The target is a PIN domain-containing protein from Eubacteriales.

Target sequence: MQVLIDTNVVLDVLMQRSGYELSGRVLQMSGKGIIRGFLSASAVTDIYYILNRQMKDRVRTVDSIKTILSLIDVADVTGEDIREALDSGWKDFEDCVQNRVAVHNHARYIVTRNIKDYEGGGPQPVTPEEFLKHMEPNE

Starting nanobody, numbered sequentially along the chain: QVQLVESGGGLVQPRGSLRLSCAASGFTLLFATVSWYRQAPGKEREMVSTIRVLTGETNYSDSVKGRFTISRDNAKNTVYLHMNSLKPEDTAVYYCNAEDFRRNPWGQGTQVTVSS

Computed backbone of the complex, before any changes:
Amino acid sequence: MQVLIDTNVVLDVLMQRSGYELSGRVLQMSGKGIIRGFLSASAVTDIYYILNRQMKDRVRTVDSIKTILSLIDVADVTGEDIREALDSGWKDFEDCVQNRVAVHNHARYIVTRNIKDYEGGGPQPVTPEEFLKHMEPNE
Amino acid sequence: QVQLVESGGGLVQPRGSLRLSCAASGFTLLFATVSWYRQAPGKEREMVSTIRVLTGETNYSDSVKGRFTISRDNAKNTVYLHMNSLKPEDTAVYYCNAEDFRRNPWGQGTQVTVSS
């Protein structure tokens, strides 16, 4: 199962923001091979920028990203993704780019805190908690 | 640079208590399984307790169950071993280990001595 992980879900884990444990469990499912979680390449650069400003330590920032990428994959952002996003009419251009990457990588879900940002794009937006309830074998 | 540092060891009377700390620097413990091991002189290293840091799921050897508690403080990137009702048999060097998908470092150990 292919799942796009939204930038803020990863940042919540790395910066231990509200709800980070649930987000971390989603990433760990991907590390265990239960799902194929992925970020877009553009999301990785955004995470670097934000995390490095918080940490003010390049070595720690790079190591944190390498740790995330040991759990989830990186998907390319293509020129096609960009051109489709520019033509989409979506209010938020960056969210549309993430949606196009998710579509082209056959994502079933987008795991995000902000479900409304991705509604109507094809992949089903879900919160980390909603995703875990759907996927947990505890029955 | 990846490093685990144990602290909190010392000399204690029987039935006393100690808290060991395993602090990580250079990497996050969040996705690791952290384990405490101990080794008494002339004996093999044995597992004492483990914690899956993200979830808090714990495990204990039979010899320490009910007396020791492993815990984590994710904000401090630290795992603790709370040792209660200590016995002379608990005298050992205590080591922490952290294994995740990237690496498996060990600390250098901290001595716990329970006077007989």
């Amino acid at each position: 199962m292919q799942v796009l992980i939204d930038t803020n879900v990863v940042l919540d884990v790395l910066m231990q923001r509200s709800g980070y444990e649930l987000s971390g469990r989603v990433l760990q499912m991907s590390g265990k091979g239960i799902i194929r979680g992925f970020l877009s390449a553009s999301a990785v650069t955004d995470i670097y920028y934000i995390l490095n400003r918080q940490m003010k330590d390049r070595v720690r920032t790079v190591d944190s990203i390498k740790t995330i990428l040991s759990l989830i994959d990186v998907a390319d952002v293509t020129g096609e993704d960009i051109r489709e996003a520019l033509d989409s009419g979506w209010k938020d251009f960056e969210d549309c780019v993430q949606n196009r990457v998710a579509v082209h990588n056959h994502a079933r879900y987008i795991v995000t805190r902000n479900i409304k940002d991705y509604e109507g794009g094809g992949p089903q937006p879900v919160t980390p908690e909603e995703f875990l309830k759907h996927m947990e074998p505890n029955e | 640079q990846v490093q685990l540092v144990e602290s909190g060891g010392g000399l204690v009377q029987p039935r006393g208590s100690l808290r060991l700390s395993c602090a990580a620097s250079g990497f996050t413990l969040l996705f690791a399984t952290v384990s405490w091991y101990r080794q008494a002189p002339g004996k093999e290293r044995e597992m004492v307790s483990t914690i899956r840091v993200l979830t808090g799921e714990t495990n204990y050897s039979d010899s320490v169950k009910g007396r020791f508690t492993i815990s984590r403080d994710n904000a401090k990137n630290t795992v603790y071993l709370h040792m209660n009702s200590l016995k002379p048999e608990d005298t050992a060097v205590y080591y922490c280990n952290a294994e995740d998908f990237r690496r498996n470092p060990w600390g250098q150990g901290t001595q716990v001595t329970v006077s007989s």

All structures and binding outcomes here are a model's in silico predictions, not measurements.

## Design 1

What does T55N, in the binder's CDR2, do to the starting design?

Result: Predicted binding is essentially unchanged. T55 only grazes target R25 and Q28, and N55 holds no lasting contact, so swapping these small polar residues probably costs little. Binder F101 picks up packing against target K32, to no evident benefit. The starting design remains the template, the best design so far.

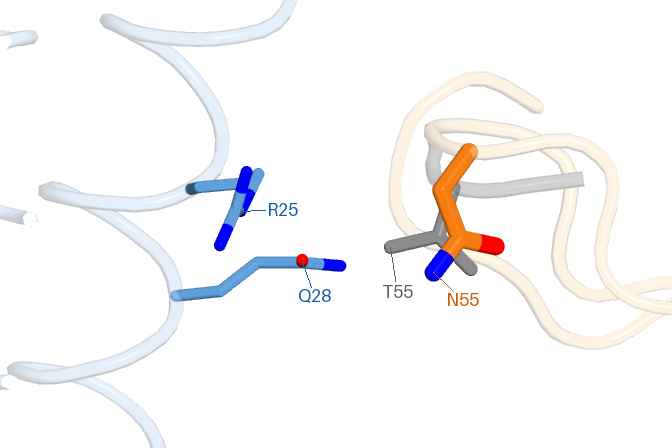
T55N near target R25 and Q28, with the old side chain gray, the new one orange and target residues blue. Throughout, dashed lines are the polar contacts of just the one model drawn; the text follows the consensus of the predictions, so the two can differ.

## Design 2

How does the charge reversal R52D, also in CDR2, fare?

Result: It outperforms the template in silico. R52 holds a positive charge close to target K32, which is also positive. D52 merely brushes target Q28 and forms no salt bridge, so the gain likely comes from relieving repulsion. R52D is carried forward.

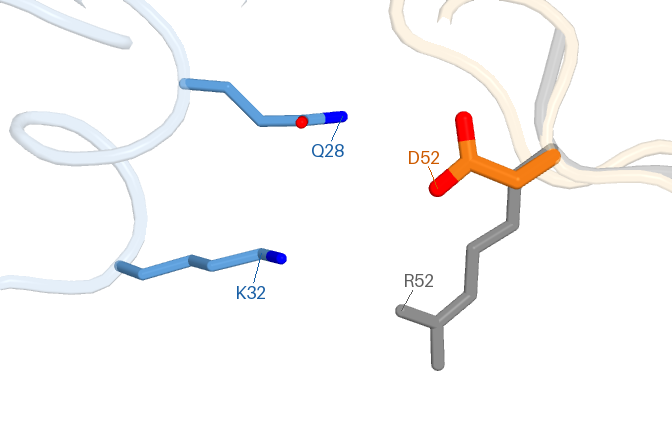
R52D beside target Q28 and K32.

## Design 3

Does F27L in CDR1 make a difference?

Result: By the model, binding is about as likely as before. Both the aromatic ring and the smaller leucine only skim target D63, suggesting that this side chain contributes little to the interface. The template stays.

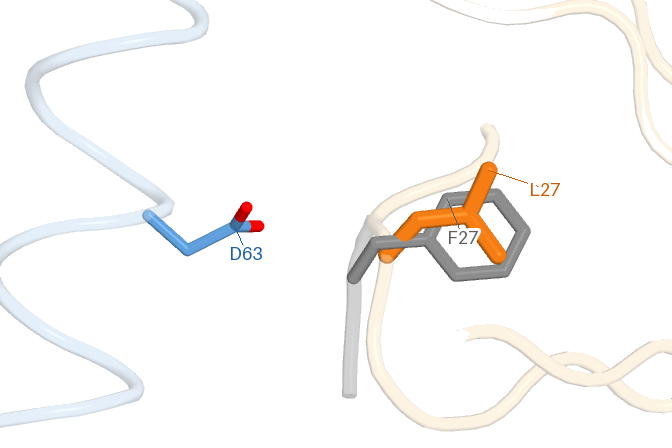
F27L near target D63.

## Design 4

What happens when L54I in CDR2 is paired with R102P in CDR3?

Result: The pair is expected to hurt badly, and the model cannot place the binder with confidence. In the template, L54 rests against target G24, R25 and Q28. Binder R102 forms a salt bridge with target D63, hydrogen bonds to the D63 backbone and to T67, and packs along K66, T67 and S70. Isoleucine branches closer to the backbone than leucine, while proline constrains a loop. Either could spoil the fit, and neither is kept.

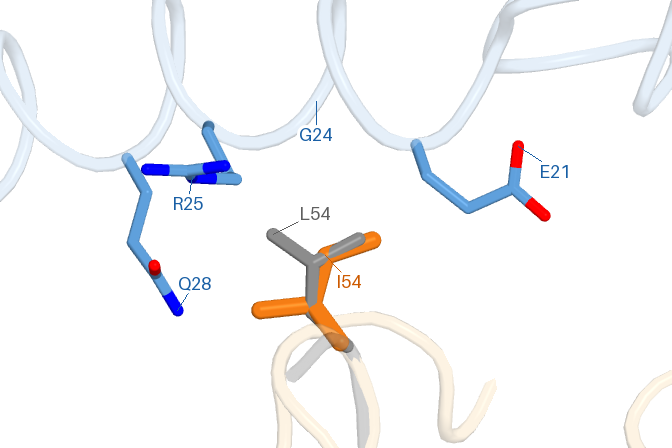
L54I overlaid on the template's pose, with target E21, G24, R25 and Q28.

## Design 5

How do F27W, F31Y, D52H and R102K perform together?

Result: This design is far less likely to bind, by the model, and has no reliable pose. The template's F31 sits in a nonpolar patch of target V13, G24, L27 and L71, where tyrosine's hydroxyl might lack room or a partner. The design also enlarges binder position 27, removes the negative charge at 52 and reduces the hydrogen-bonding options at 102, so the cause cannot be singled out.

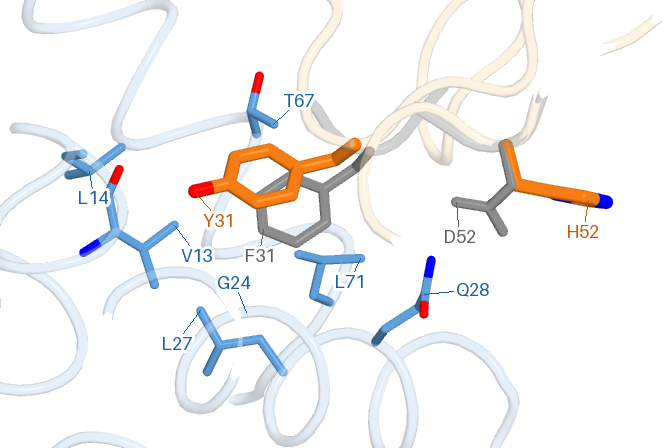
F31Y and D52H overlaid on the template's pose, with target residues including V13, L27, Q28 and L71.

## Design 6

What about F31Y with L54K?

Result: The design underperforms severely in silico, with no dependable placement on the target. Both mutations add polarity to binder side chains that pack against the helix carrying target G24. Lysine would also bring a positive charge near target R25. Either change could be responsible, and the template keeps F31 and L54.

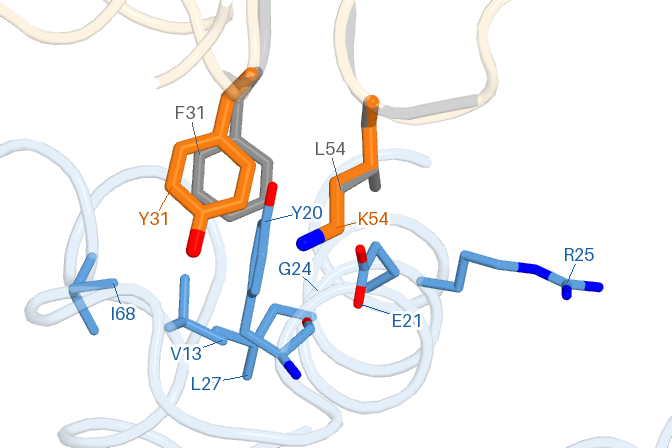
F31Y and L54K overlaid on the template's pose, with target residues including V13, G24, R25 and L27.

## Design 7

What follows from combining D52N with R103Y in CDR3?

Result: Predicted binding falls sharply. N52 grazes target Q28 just as D52 does, but Y103 gives up arginine's salt bridge to target D63 and hardly reaches that residue. Packing shifts too: binder F31 trades target G24 and L27 for T67, and binder L54 gains target Y20. The lost charge pair is a plausible cause, though D52N may contribute. Both mutations are dropped.

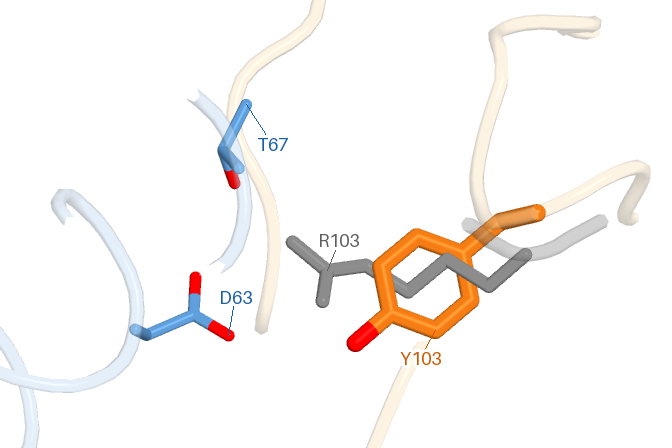
R103Y beside target D63 and T67.

## Design 8

How does the model judge F31R, L54N, T55I and F101V?

Result: It rates binding far less likely and finds no convincing pose. Three of the binder's hydrophobic contacts change at once. Position 31 brings a charge to a nonpolar patch, 54 becomes polar, and 101 loses the ring that lies against target G31 and L71. Their combined loss may explain the outcome, but none is separated from the others or from T55I.

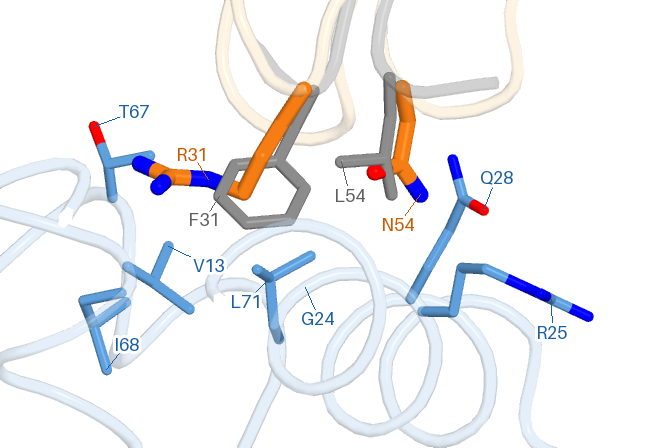
F31R and L54N overlaid on the template's pose, with target residues including V13, G24, R25 and L71.

## Design 9

What is the effect of the adjacent CDR3 mutations F101E and R102G?

Result: Together they are expected to hurt greatly, leaving the pose uncertain. Glutamate would place a charge by the nonpolar target L71. Glycine removes the side chain that lies along target K66, T67 and S70, and may loosen the loop. Either could undermine CDR3's fit, and the template stands.

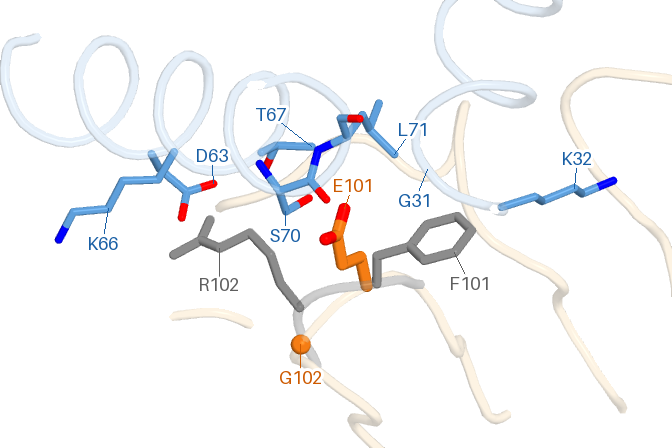
R102G and F101E overlaid on the template's pose, with target residues including G31, D63, K66 and L71.

## Design 10

How does G26L in CDR1 fare alongside F101Q?

Result: This design is more likely to bind, by the model. Q101 keeps the packing on target L71 and replaces the ring's contact with target G31 by a hydrogen bond to its backbone. Binder L26, like the glycine before it, only skims target D63. Elsewhere, the binder's framework residue N74 regains a backbone hydrogen bond to target Q16, while binder R102 now sits near the like charge of target K66. The new hydrogen bonds may account for the gain, but neither mutation is tested alone. Both enter the template.

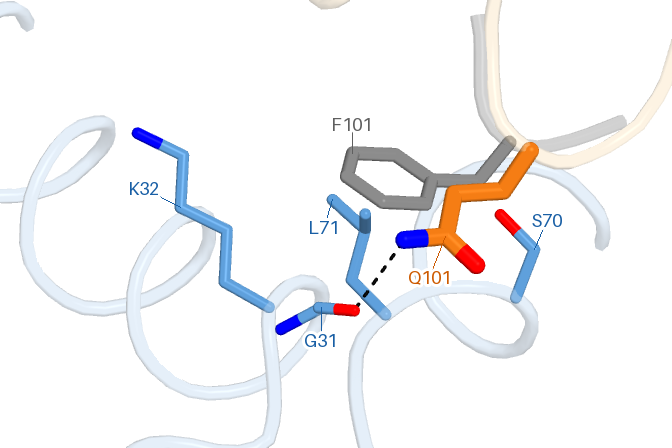
F101Q among target G31, K32, S70 and L71.

## Design 11

What does R102L do on its own?

Result: It performs about level with the template in silico. Leucine loses the salt bridge to target D63 and the hydrogen bonds to D63 and T67, yet still packs on target K66, T67 and S70. It also ends the repulsion with K66. These effects may cancel, suggesting that packing can serve here without a charge. The template retains R102.

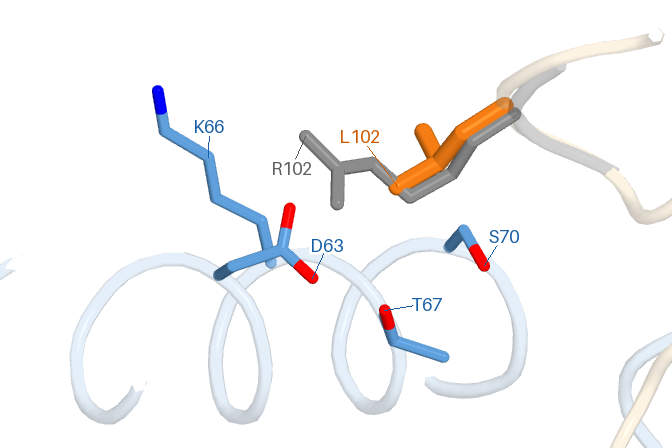
R102L beside target D63, K66, T67 and S70.

## Design 12

What comes of L30A, F31L, Q101R and R102K?

Result: Binding becomes much less likely in the model, which yields no trustworthy pose. Alanine shortens the binder side chain that leans on target Y20, and leucine offers less surface than F31 to the patch around target V13 and L71. R101 would add a positive charge near target K32, and K102 keeps one near target K66. Any of these could matter, and none is adopted.

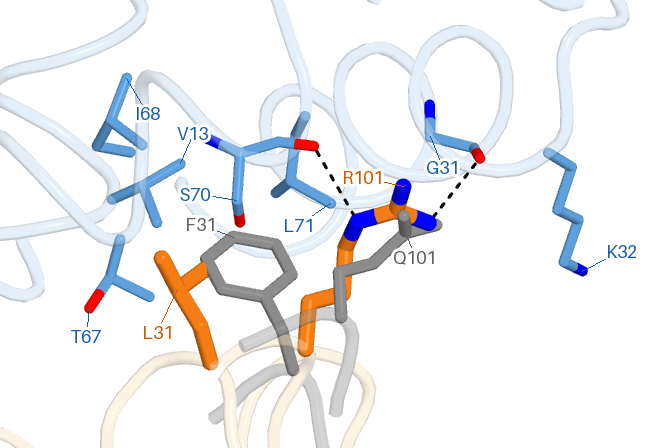
F31L and Q101R with target residues including V13, G31, K32 and L71.

## Design 13

How do the CDR2 neighbors L54Q and T55Y perform?

Result: They underperform the template by a wide margin in silico, and the binder docks differently. Q54 leaves target G24, R25 and Q28, instead hydrogen bonding to target S64 and through backbone contacts with L14 and T67. Y55 packs on target M55 and R60. These new contacts belong to a less favored pose and apparently do not make up for the original fit. The template is unchanged.

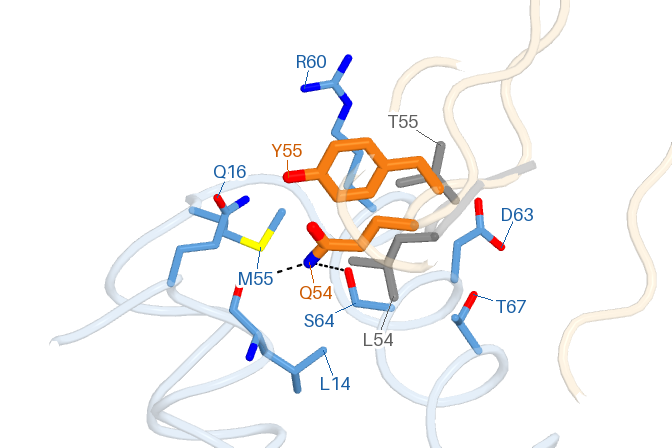
L54Q and T55Y with the template overlaid on the variant's pose, showing target residues including L14, M55, R60 and S64.

## Design 14

What does L54F do as a single mutation?

Result: It is expected to hurt substantially. The ring keeps contact with target G24 but lies against Y20 and E21 instead of R25 and Q28. Binder F31 also loses target L27, and binder N74 loses its backbone hydrogen bond to target Q16. Both side chains are hydrophobic, so size and shape are the likely issue: the ring seems to disturb the surrounding fit. L54 stays.

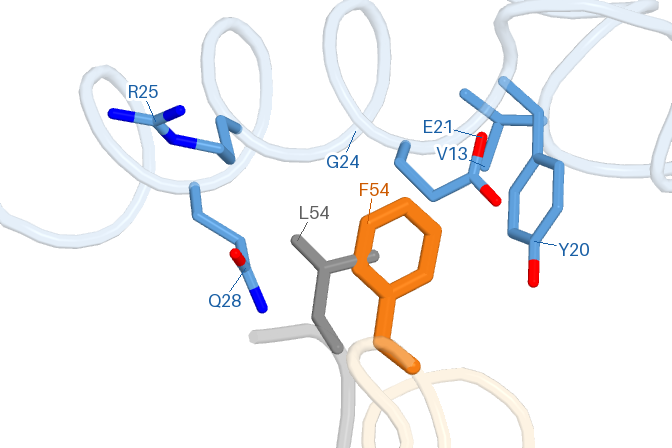
L54F with target residues including Y20, E21, G24, R25 and Q28.

## Design 15

How do L26I, F27L, Q101F and R102L fare together?

Result: The combination outperforms the template in silico. I26 packs against target V59, R60 and D63, where leucine only grazed D63, and binder T28 gains contact with target T67. The restored F101 gives up the backbone hydrogen bond but covers target G31, K32, S70 and L71. Binder L102 packs on target K66 and S70 without charge repulsion, while binder L27 remains marginal.

F27L and R102L were each neutral alone in earlier templates, so the broader packing at 26 and 101 is an appealing explanation, though the credit cannot be divided. All four are carried forward.

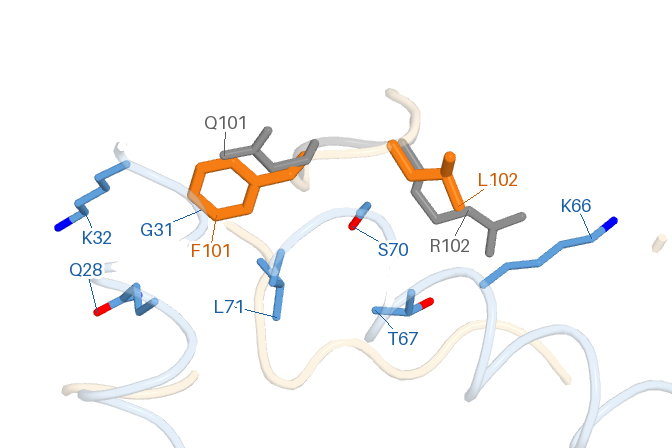
R102L and Q101F with target residues including G31, K32, K66, S70 and L71.

## Design 16

What is the effect of R103N?

Result: The design is less likely to bind, by the model. R103 forms a salt bridge with target D63 and a hydrogen bond with T67, whereas the shorter, neutral asparagine keeps no steady contact. With leucine at 102, R103 supplies the binder's only salt bridge to D63, which may explain its value. It is retained.

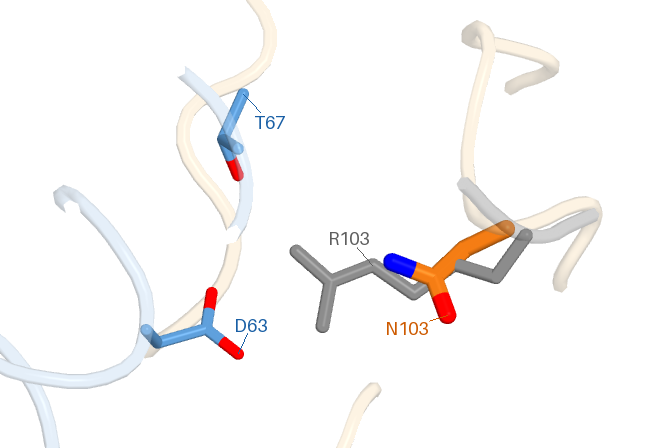
R103N near target D63 and T67.

## Design 17

What happens with L27K, F31Y, L54S and R103S?

Result: Predicted binding drops steeply, and no pose is well supported. The serines remove most of binder L54's packing surface and binder R103's charge, while tyrosine adds a hydroxyl at the nonpolar patch. K27 alters a position with little contact. Several losses probably add up, though their shares are unknown, and the template stays.

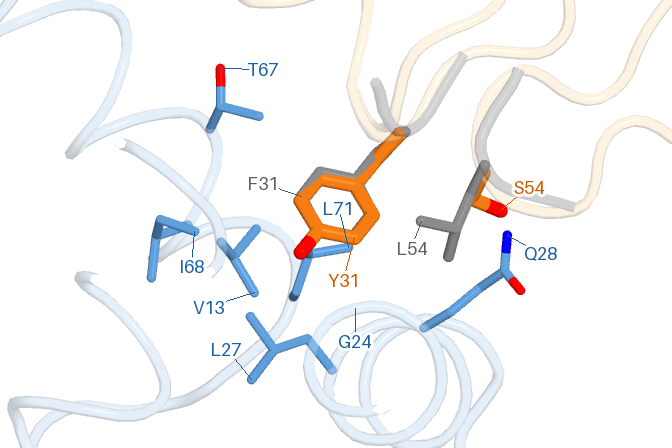
F31Y and L54S overlaid on the template's pose, with target residues including V13, G24, Q28 and L71.

## Design 18

How does T55L fare together with R103N?

Result: The pair underperforms heavily in silico. N103 again loses the contacts with target D63 and T67, while L55 gains packing on target R25. The drop is larger than for R103N alone, suggesting that T55L adds a cost in this setting, which its contacts do not explain. Neither is kept.

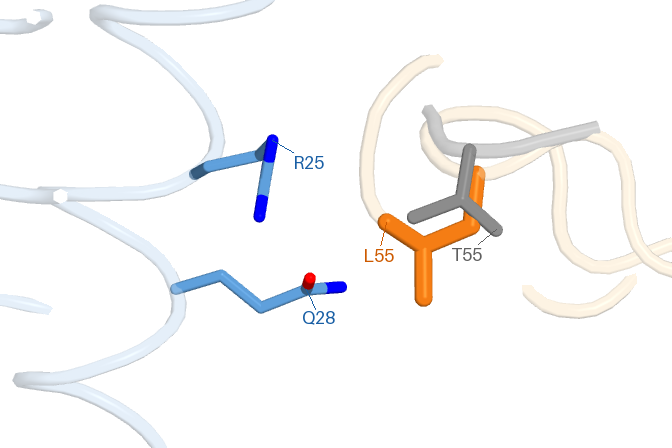
T55L beside target R25 and Q28.

## What the predictions favor

Design 15 is the best overall, with a confidently modelled interface and much better predicted binding than the start. Its net mutations are G26I, F27L, R52D and R102L.

Final sequence: QVQLVESGGGLVQPRGSLRLSCAASILTLLFATVSWYRQAPGKEREMVSTIDVLTGETNYSDSVKGRFTISRDNAKNTVYLHMNSLKPEDTAVYYCNAEDFLRNPWGQGTQVTVSS

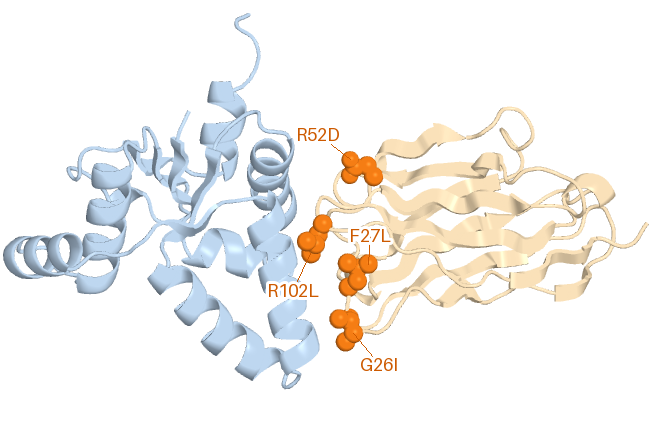
The final complex, with the target pale blue, the binder pale orange and side chains that differ from the start as orange spheres.

The predictions favor close hydrophobic packing on the target's helices. Binder F31 covers target V13, G24, L27 and L71, and every design replacing it fares far worse, though always alongside other mutations. Binder position 54 suits leucine against target G24, R25 and Q28. Binder I26 on target V59, R60 and D63, T28 on target T67, and L30 on target Y20 extend the contact. In CDR3, position 101 accommodates phenylalanine or glutamine by target G31 and L71, and 102 accommodates leucine or arginine along target K66 and S70.

Among polar contacts, the model favors a long, positive side chain at binder 103, reaching target D63 and T67, with framework N74 hydrogen bonding to target Q16 and Y20. At binder 52 it prefers aspartate to arginine.

The predictions argue against a positive charge at 52 near target K32, an aromatic ring at 54 and loss of the arginine at 103. More tentatively, they disfavor polar replacements at 31 and 54, proline or glycine at 102, and extra bulk at 55.